# A helical minibinder on the sheet and loops of a VOC family protein

The surface covered by the binder was a stretch of β-sheet bordered by loops, where nonpolar side chains lay among charged ones. It belonged to a VOC family protein from Actinomycetota. No binding was measured for this account, and every structure and effect in it is a prediction.

Target sequence: MLDKTGGHDGKAAASGNRDRRSGSHGTVLLAIATEDPDRTAQFCVDVFEFKRVREARGIWGHGHILSDGTINLAILKFVTDAAAGVEKGVGFRGLHHIGFEVDDVDGTAARVEAAGASARSDIDDALGIPHDGPIKGEFKYEGPDGVVFDLSQPGVWQLS

Starting binder: SEEEELREKLRKAYEKGIELARKYGTEEVVEKIERIYNNPEPGESIEEQYERLSLYVYNEFYAI

The 64-residue binder laid its third helix against the target's loop residues I129, P130, P134, I135 and V156. Its short tail reached toward the target's W60, H97 and E138, while Y24, in its first helix, rested on the target's R57, G58 and I59. Each variant was made from the baseline, the best design up to that point, and compared with it.

## The tail and the adjoining helix

Following N59→V in the third helix and I64→T at the binder's C-terminus, predicted affinity increased. V59 kept the backbone hydrogen bond to the target's R54 and the contact with V156, and added packing against R54. I64 had lain against the target's W60, L76, F78 and L127. T64 retained only W60 among these, but kept the backbone bond to H97 and gained hydrogen bonds to E138 and K140. A small polar residue may have suited those charged neighbours, although neither replacement could be credited separately. Both were carried forward into the new baseline.

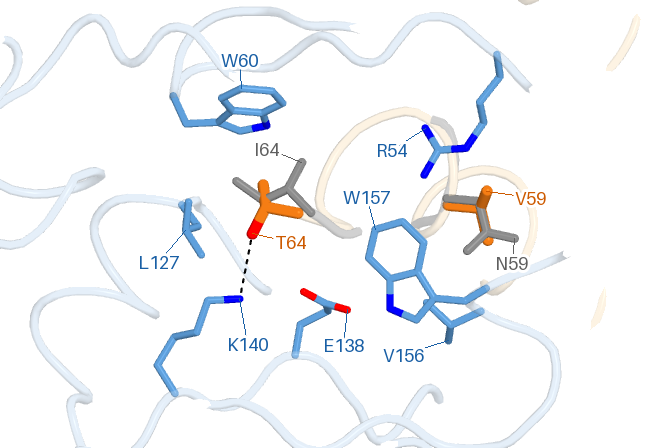
N59→V and I64→T near the target's R54, W60, E138 and K140, with old side chains gray, new ones orange and target residues blue. Dashes in these pictures mark polar contacts in a single prediction; some don't hold up in repeat predictions, and the text doesn't count them.

The V59→T variant was expected to bind about as well as the baseline and was not adopted. Threonine, which has valine's shape with a hydroxyl in place of one methyl, preserved both interactions with the target's R54 but lost touch with V156. That nonpolar contact appeared dispensable here.

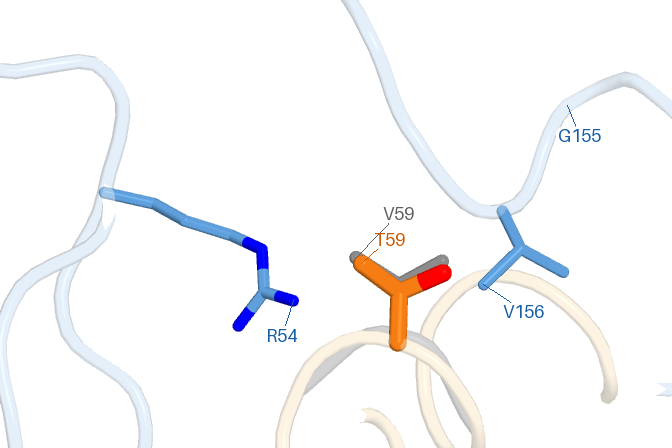
V59→T beside the target's R54, G155 and V156.

## The flanks of the interface

When the binder was modified by Y24→S, its modelled affinity fell. Tyrosine had spanned the target's R57, G58 and I59, whereas serine reached only R57. The binder's E60 and F61 gained contacts with R57, but these apparently could not make up for the missing ring.

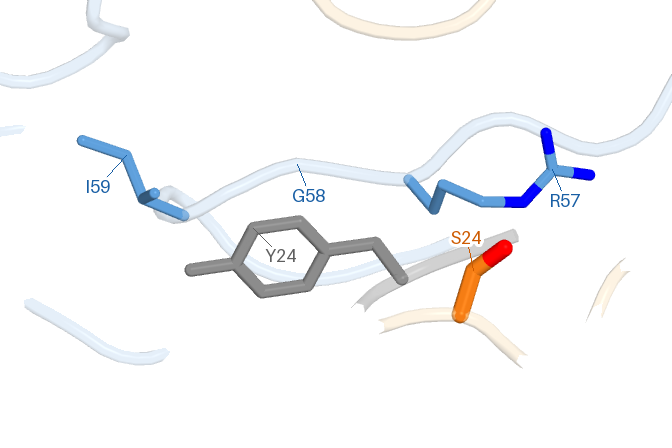
Y24→S opposite the target's R57, G58 and I59.

With A63→R in the tail, computed binding held, and alanine stayed in the baseline. Like alanine, arginine lay against the target's E138 and W157, and it also touched V156 and hydrogen-bonded to its backbone. However, it brought positive charge close to the target's R54, and the binder's S54, L55 and V59 each lost a contact. Gains and costs may have cancelled.

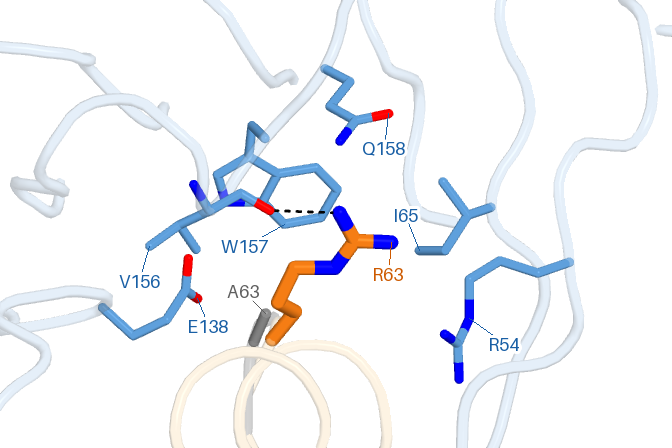
A63→R among the target's R54, E138, V156 and W157.

Predicted affinity was maintained after E51→I in the third helix, which was not kept. Glutamate and isoleucine alike only grazed the target's P134 and I135, so the added hydrophobicity probably had little surface to bury.

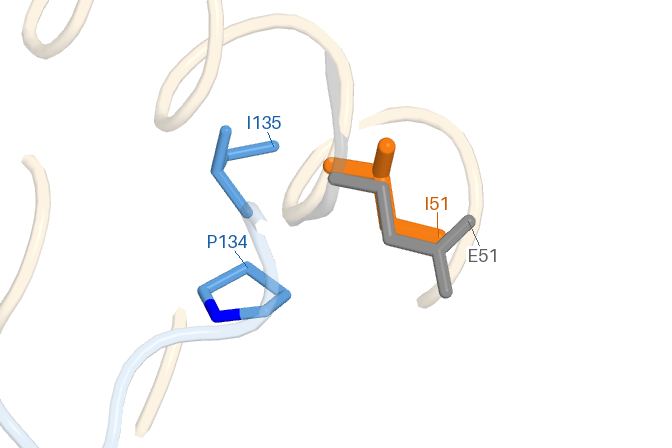
E51→I near the target's P134 and I135.

## Side chains around the third helix

The L55→E variant was predicted to bind less avidly than the baseline. Leucine had fitted against the target's I135, G155 and V156, but glutamate reached only I135, and the binder's neighbouring S54 lost its own contact with that residue. A carboxylate is costly to strip of water, and this nonpolar patch probably offered little in return.

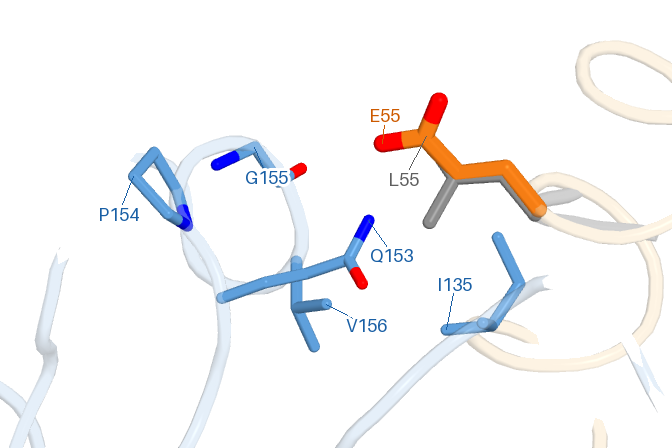
L55→E facing the target's I135, G155 and V156.

The binder was next altered by E60→D, and its computed affinity fell. Both acids merely brushed the target around R54 and R57, so direct contacts did not explain the loss. Aspartate's shorter reach toward those arginines, or its weaker tendency to form a helix, may have contributed.

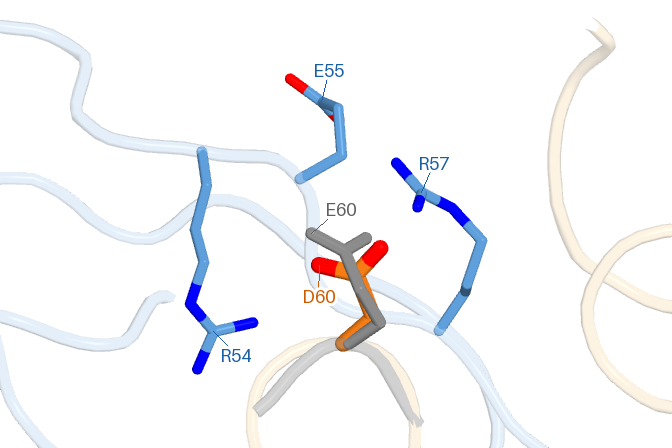
The binder's E60→D near the target's R54, E55 and R57.

For Y24→F, modelled binding held, and tyrosine was retained. Phenylalanine covered the same three target residues, R57, G58 and I59. Taken with the serine variant, this suggested that the ring did the work and the hydroxyl added little.

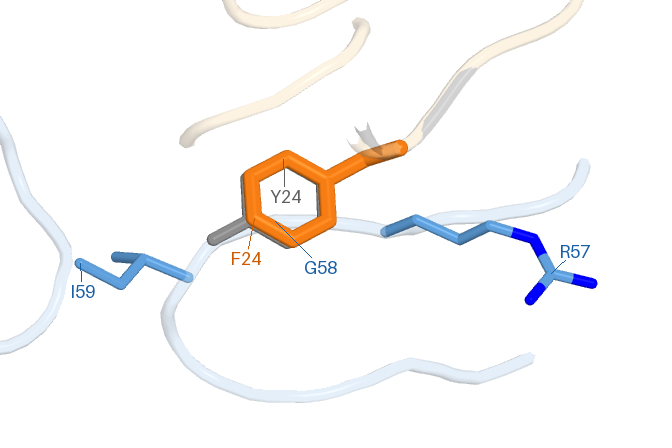
Y24→F against the target's R57, G58 and I59, with the old binder superimposed on the new pose.

## The C-terminal region

Following A63→K, predicted affinity decreased. Lysine, like arginine, touched the target's V156 and W157 and bonded to the V156 backbone, but it gave up the contact with E138 that alanine and arginine had shared. The binder's F61 also lost its backbone bond to the target's W60. These losses may have separated the two basic residues.

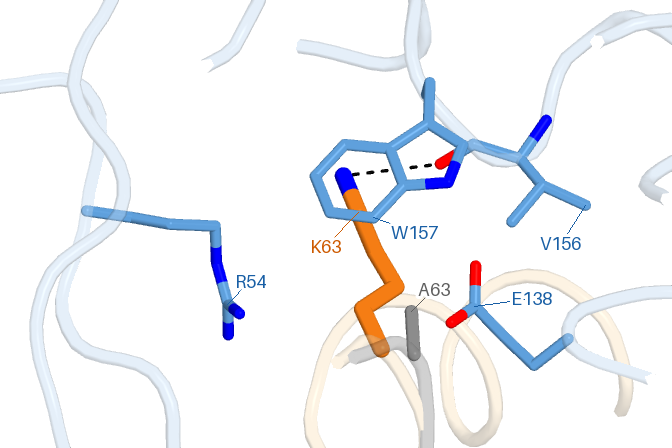
A63→K among the target's R54, E138, V156 and W157.

The variant combining S54→A in the third helix with T64→W was expected to bind less avidly than the baseline. Serine had touched the target's P134 and I135, and alanine kept only P134. Tryptophan spread across the target's W60, L76, F78, H97, L127 and K140, but lacked threonine's hydrogen bond to K140. The binder's L55, F61 and Y62 each lost an interaction, as though the bulky ring had shifted the helix, although the two replacements could not be disentangled.

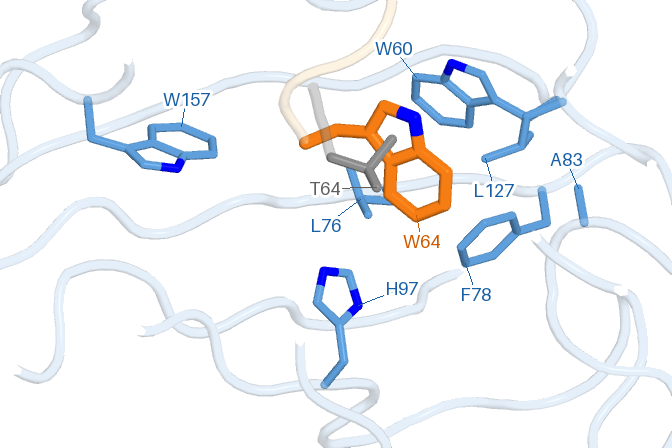
T64→W amid the target's W60, L76, F78, H97 and L127.

Once A63→G was introduced, the binder's modelled affinity fell. Without the methyl group, packing against the target's E138 and W157 dwindled to a glancing touch, and the tail may have become more flexible. Both glycine and lysine had thus lost firm contact with E138, which pointed to that contact as the useful one.

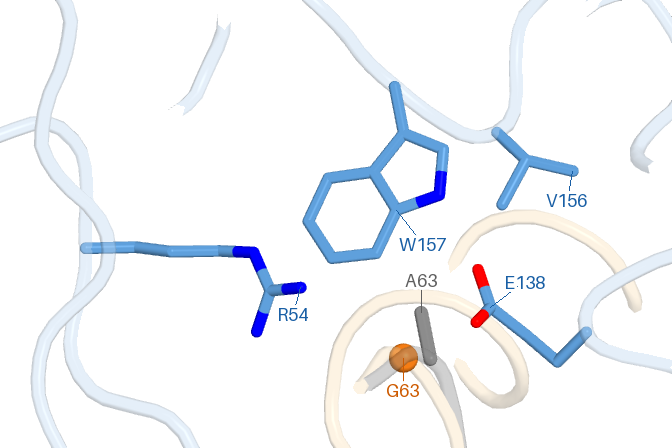
A63→G near the target's E138 and W157.

## The binding face of the third helix

With L55→Q and F61→H together, computed binding worsened sharply. In the baseline, L55 had covered the target's I135, G155 and V156, and F61 had made a backbone bond to W60. The variant could not be placed on the target with confidence, so its contacts were unknown. A polar residue at 55 echoed the unfavourable glutamate, but histidine may have shared the responsibility.

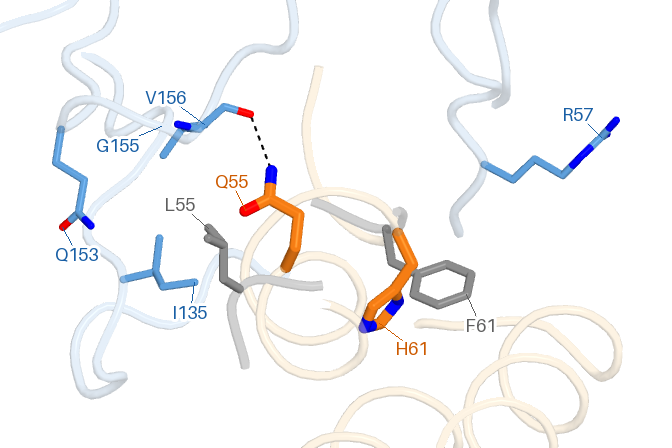
L55→Q and F61→H with the target's R57, I135, G155 and V156.

Predicted affinity decreased following E51→I combined with E60→K. Position 51 again only skimmed the target's P134 and I135, and lysine, like the glutamate before it, made little contact with R54 and R57. Since E51→I alone had been neutral, lysine was the likelier cause, perhaps through repulsion from those arginines.

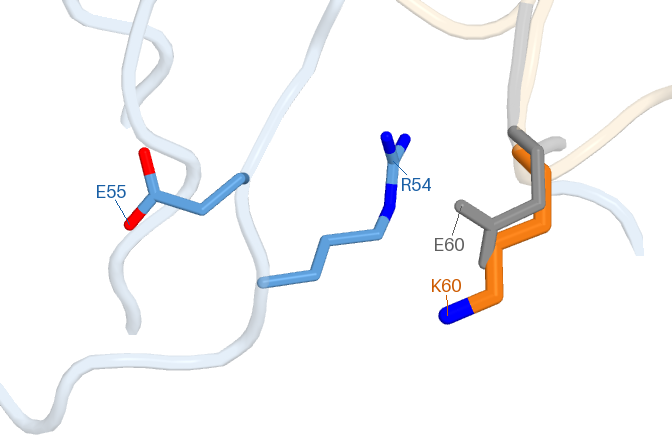
The binder's E60→K near the target's R54 and E55.

The variant with F61→E and T64→M was modelled as binding less avidly than the baseline. E61 lost the backbone bond to the target's W60 and scarcely met the loop from R57 to I59. Methionine reached the target's L76, F78 and L127, as isoleucine had, but gave up threonine's bonds to H97 and K140. Either replacement could have been responsible, yet once again more nonpolar contact at the terminus came without a predicted gain.

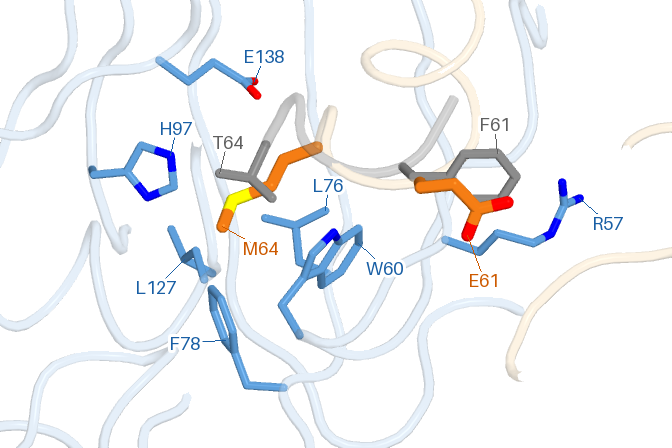
F61→E and T64→M with the target's R57, W60, L76, F78 and L127.

When the binder was modified by Y58→F in the third helix, its computed affinity rose. Tyrosine had lain against the target's I135 and E138 and hydrogen-bonded to the backbone of G137. Phenylalanine gave up that bond but packed more widely, against I129, P130, I135, G137, E138 and V156, while the binder's T64 gained a further hydrogen bond to E138. Removing the hydroxyl probably let the ring settle into this largely nonpolar site. F58 joined V59 and T64 in the baseline.

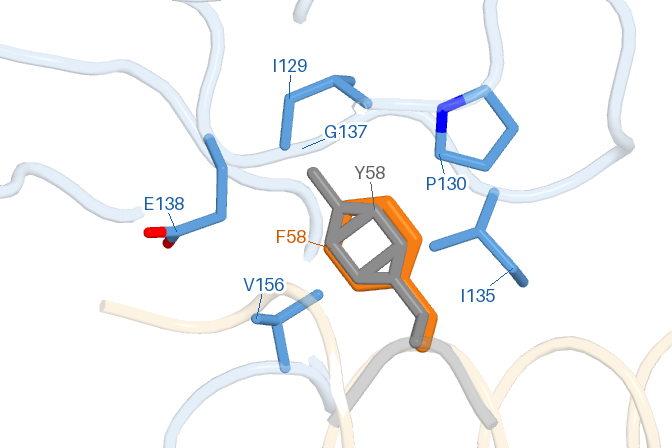
Y58→F among the target's I129, P130, I135, G137, E138 and V156.

With V30→I in the second helix and the reversion F58→Y, predicted binding worsened. Neither residue at 30 made lasting contact with the target. Tyrosine recovered its bond to the target's G137 but lost I129, P130 and V156, and the extra bond from the binder's T64 to E138 disappeared. This mirrored the preceding variant and implicated the hydroxyl, though an effect of I30 within the binder could not be excluded.

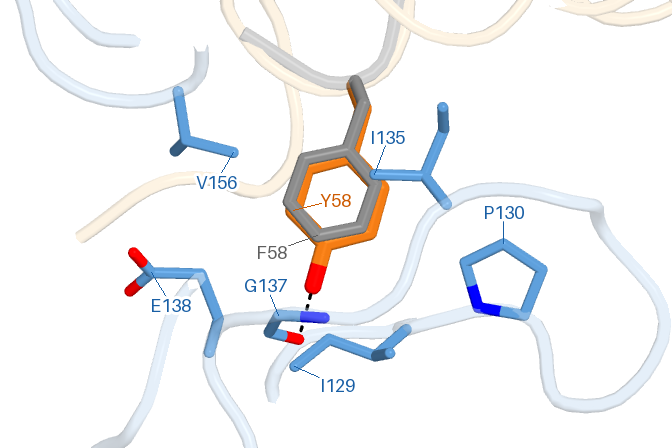
F58→Y among the target's I129, P130, I135, G137 and V156.

Following Y24→H and L55→V, modelled affinity decreased. Histidine kept the target's R57 and G58 but missed I59, which both six-membered rings had reached. Valine, though nonpolar, touched only the target's I135, losing G155 and V156, and the binder's F58 also parted from V156. Both side chains seemed too short for their sites, but their separate costs were unknown.

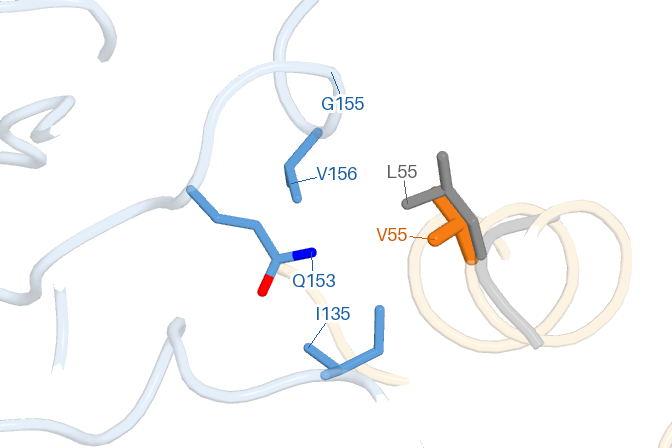
L55→V facing the target's I135, G155 and V156.

## The interface as a whole

The best design carried Y58→F, N59→V and I64→T. It was predicted to bind far better than the starting binder, and its interface was modelled with confidence.

Best design: SEEEELREKLRKAYEKGIELARKYGTEEVVEKIERIYNNPEPGESIEEQYERLSLYVFVEFYAT

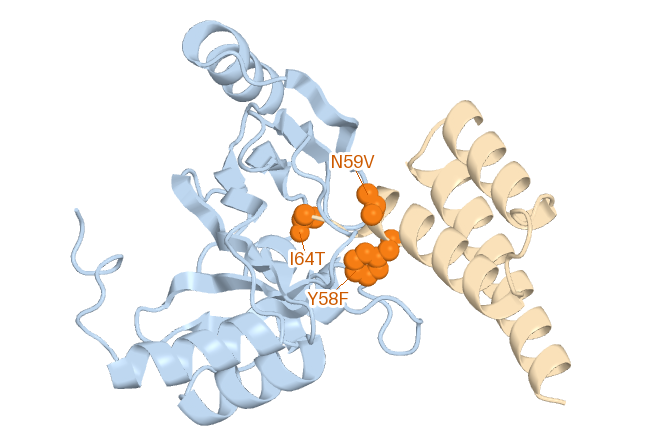
The whole complex, with the target pale blue, the binder pale orange and the side chains that differ from the start shown as orange spheres.

The predictions favoured a nonpolar helix face centred on the binder's positions 55 and 58. Leucine at 55 bridged the target's I135 and V156, and phenylalanine at 58 packed between them and the I129–P130 stretch better than tyrosine did. The binder's Y62 covered the adjoining loop throughout but was never varied. On the flank, position 24 called for tyrosine or phenylalanine, large enough to reach the target's I59.

Toward the binder's C-terminus, the models favoured valine or threonine at 59 and threonine at 64, hydrogen-bonded to the target's H97 and E138, although position 64 was never changed alone. Position 63 accepted alanine or arginine, both of which packed against E138. Glutamate was preferred at 60 and phenylalanine was best left at 61, while 51 tolerated either glutamate or isoleucine.

The predictions argued against serine at the binder's position 24, glutamate at 55, aspartate at 60, and glycine or lysine at 63. Less certainly, because the evidence came from paired replacements, they also discouraged histidine at 24, glutamine or valine at 55, lysine at 60 and large hydrophobic residues at 64.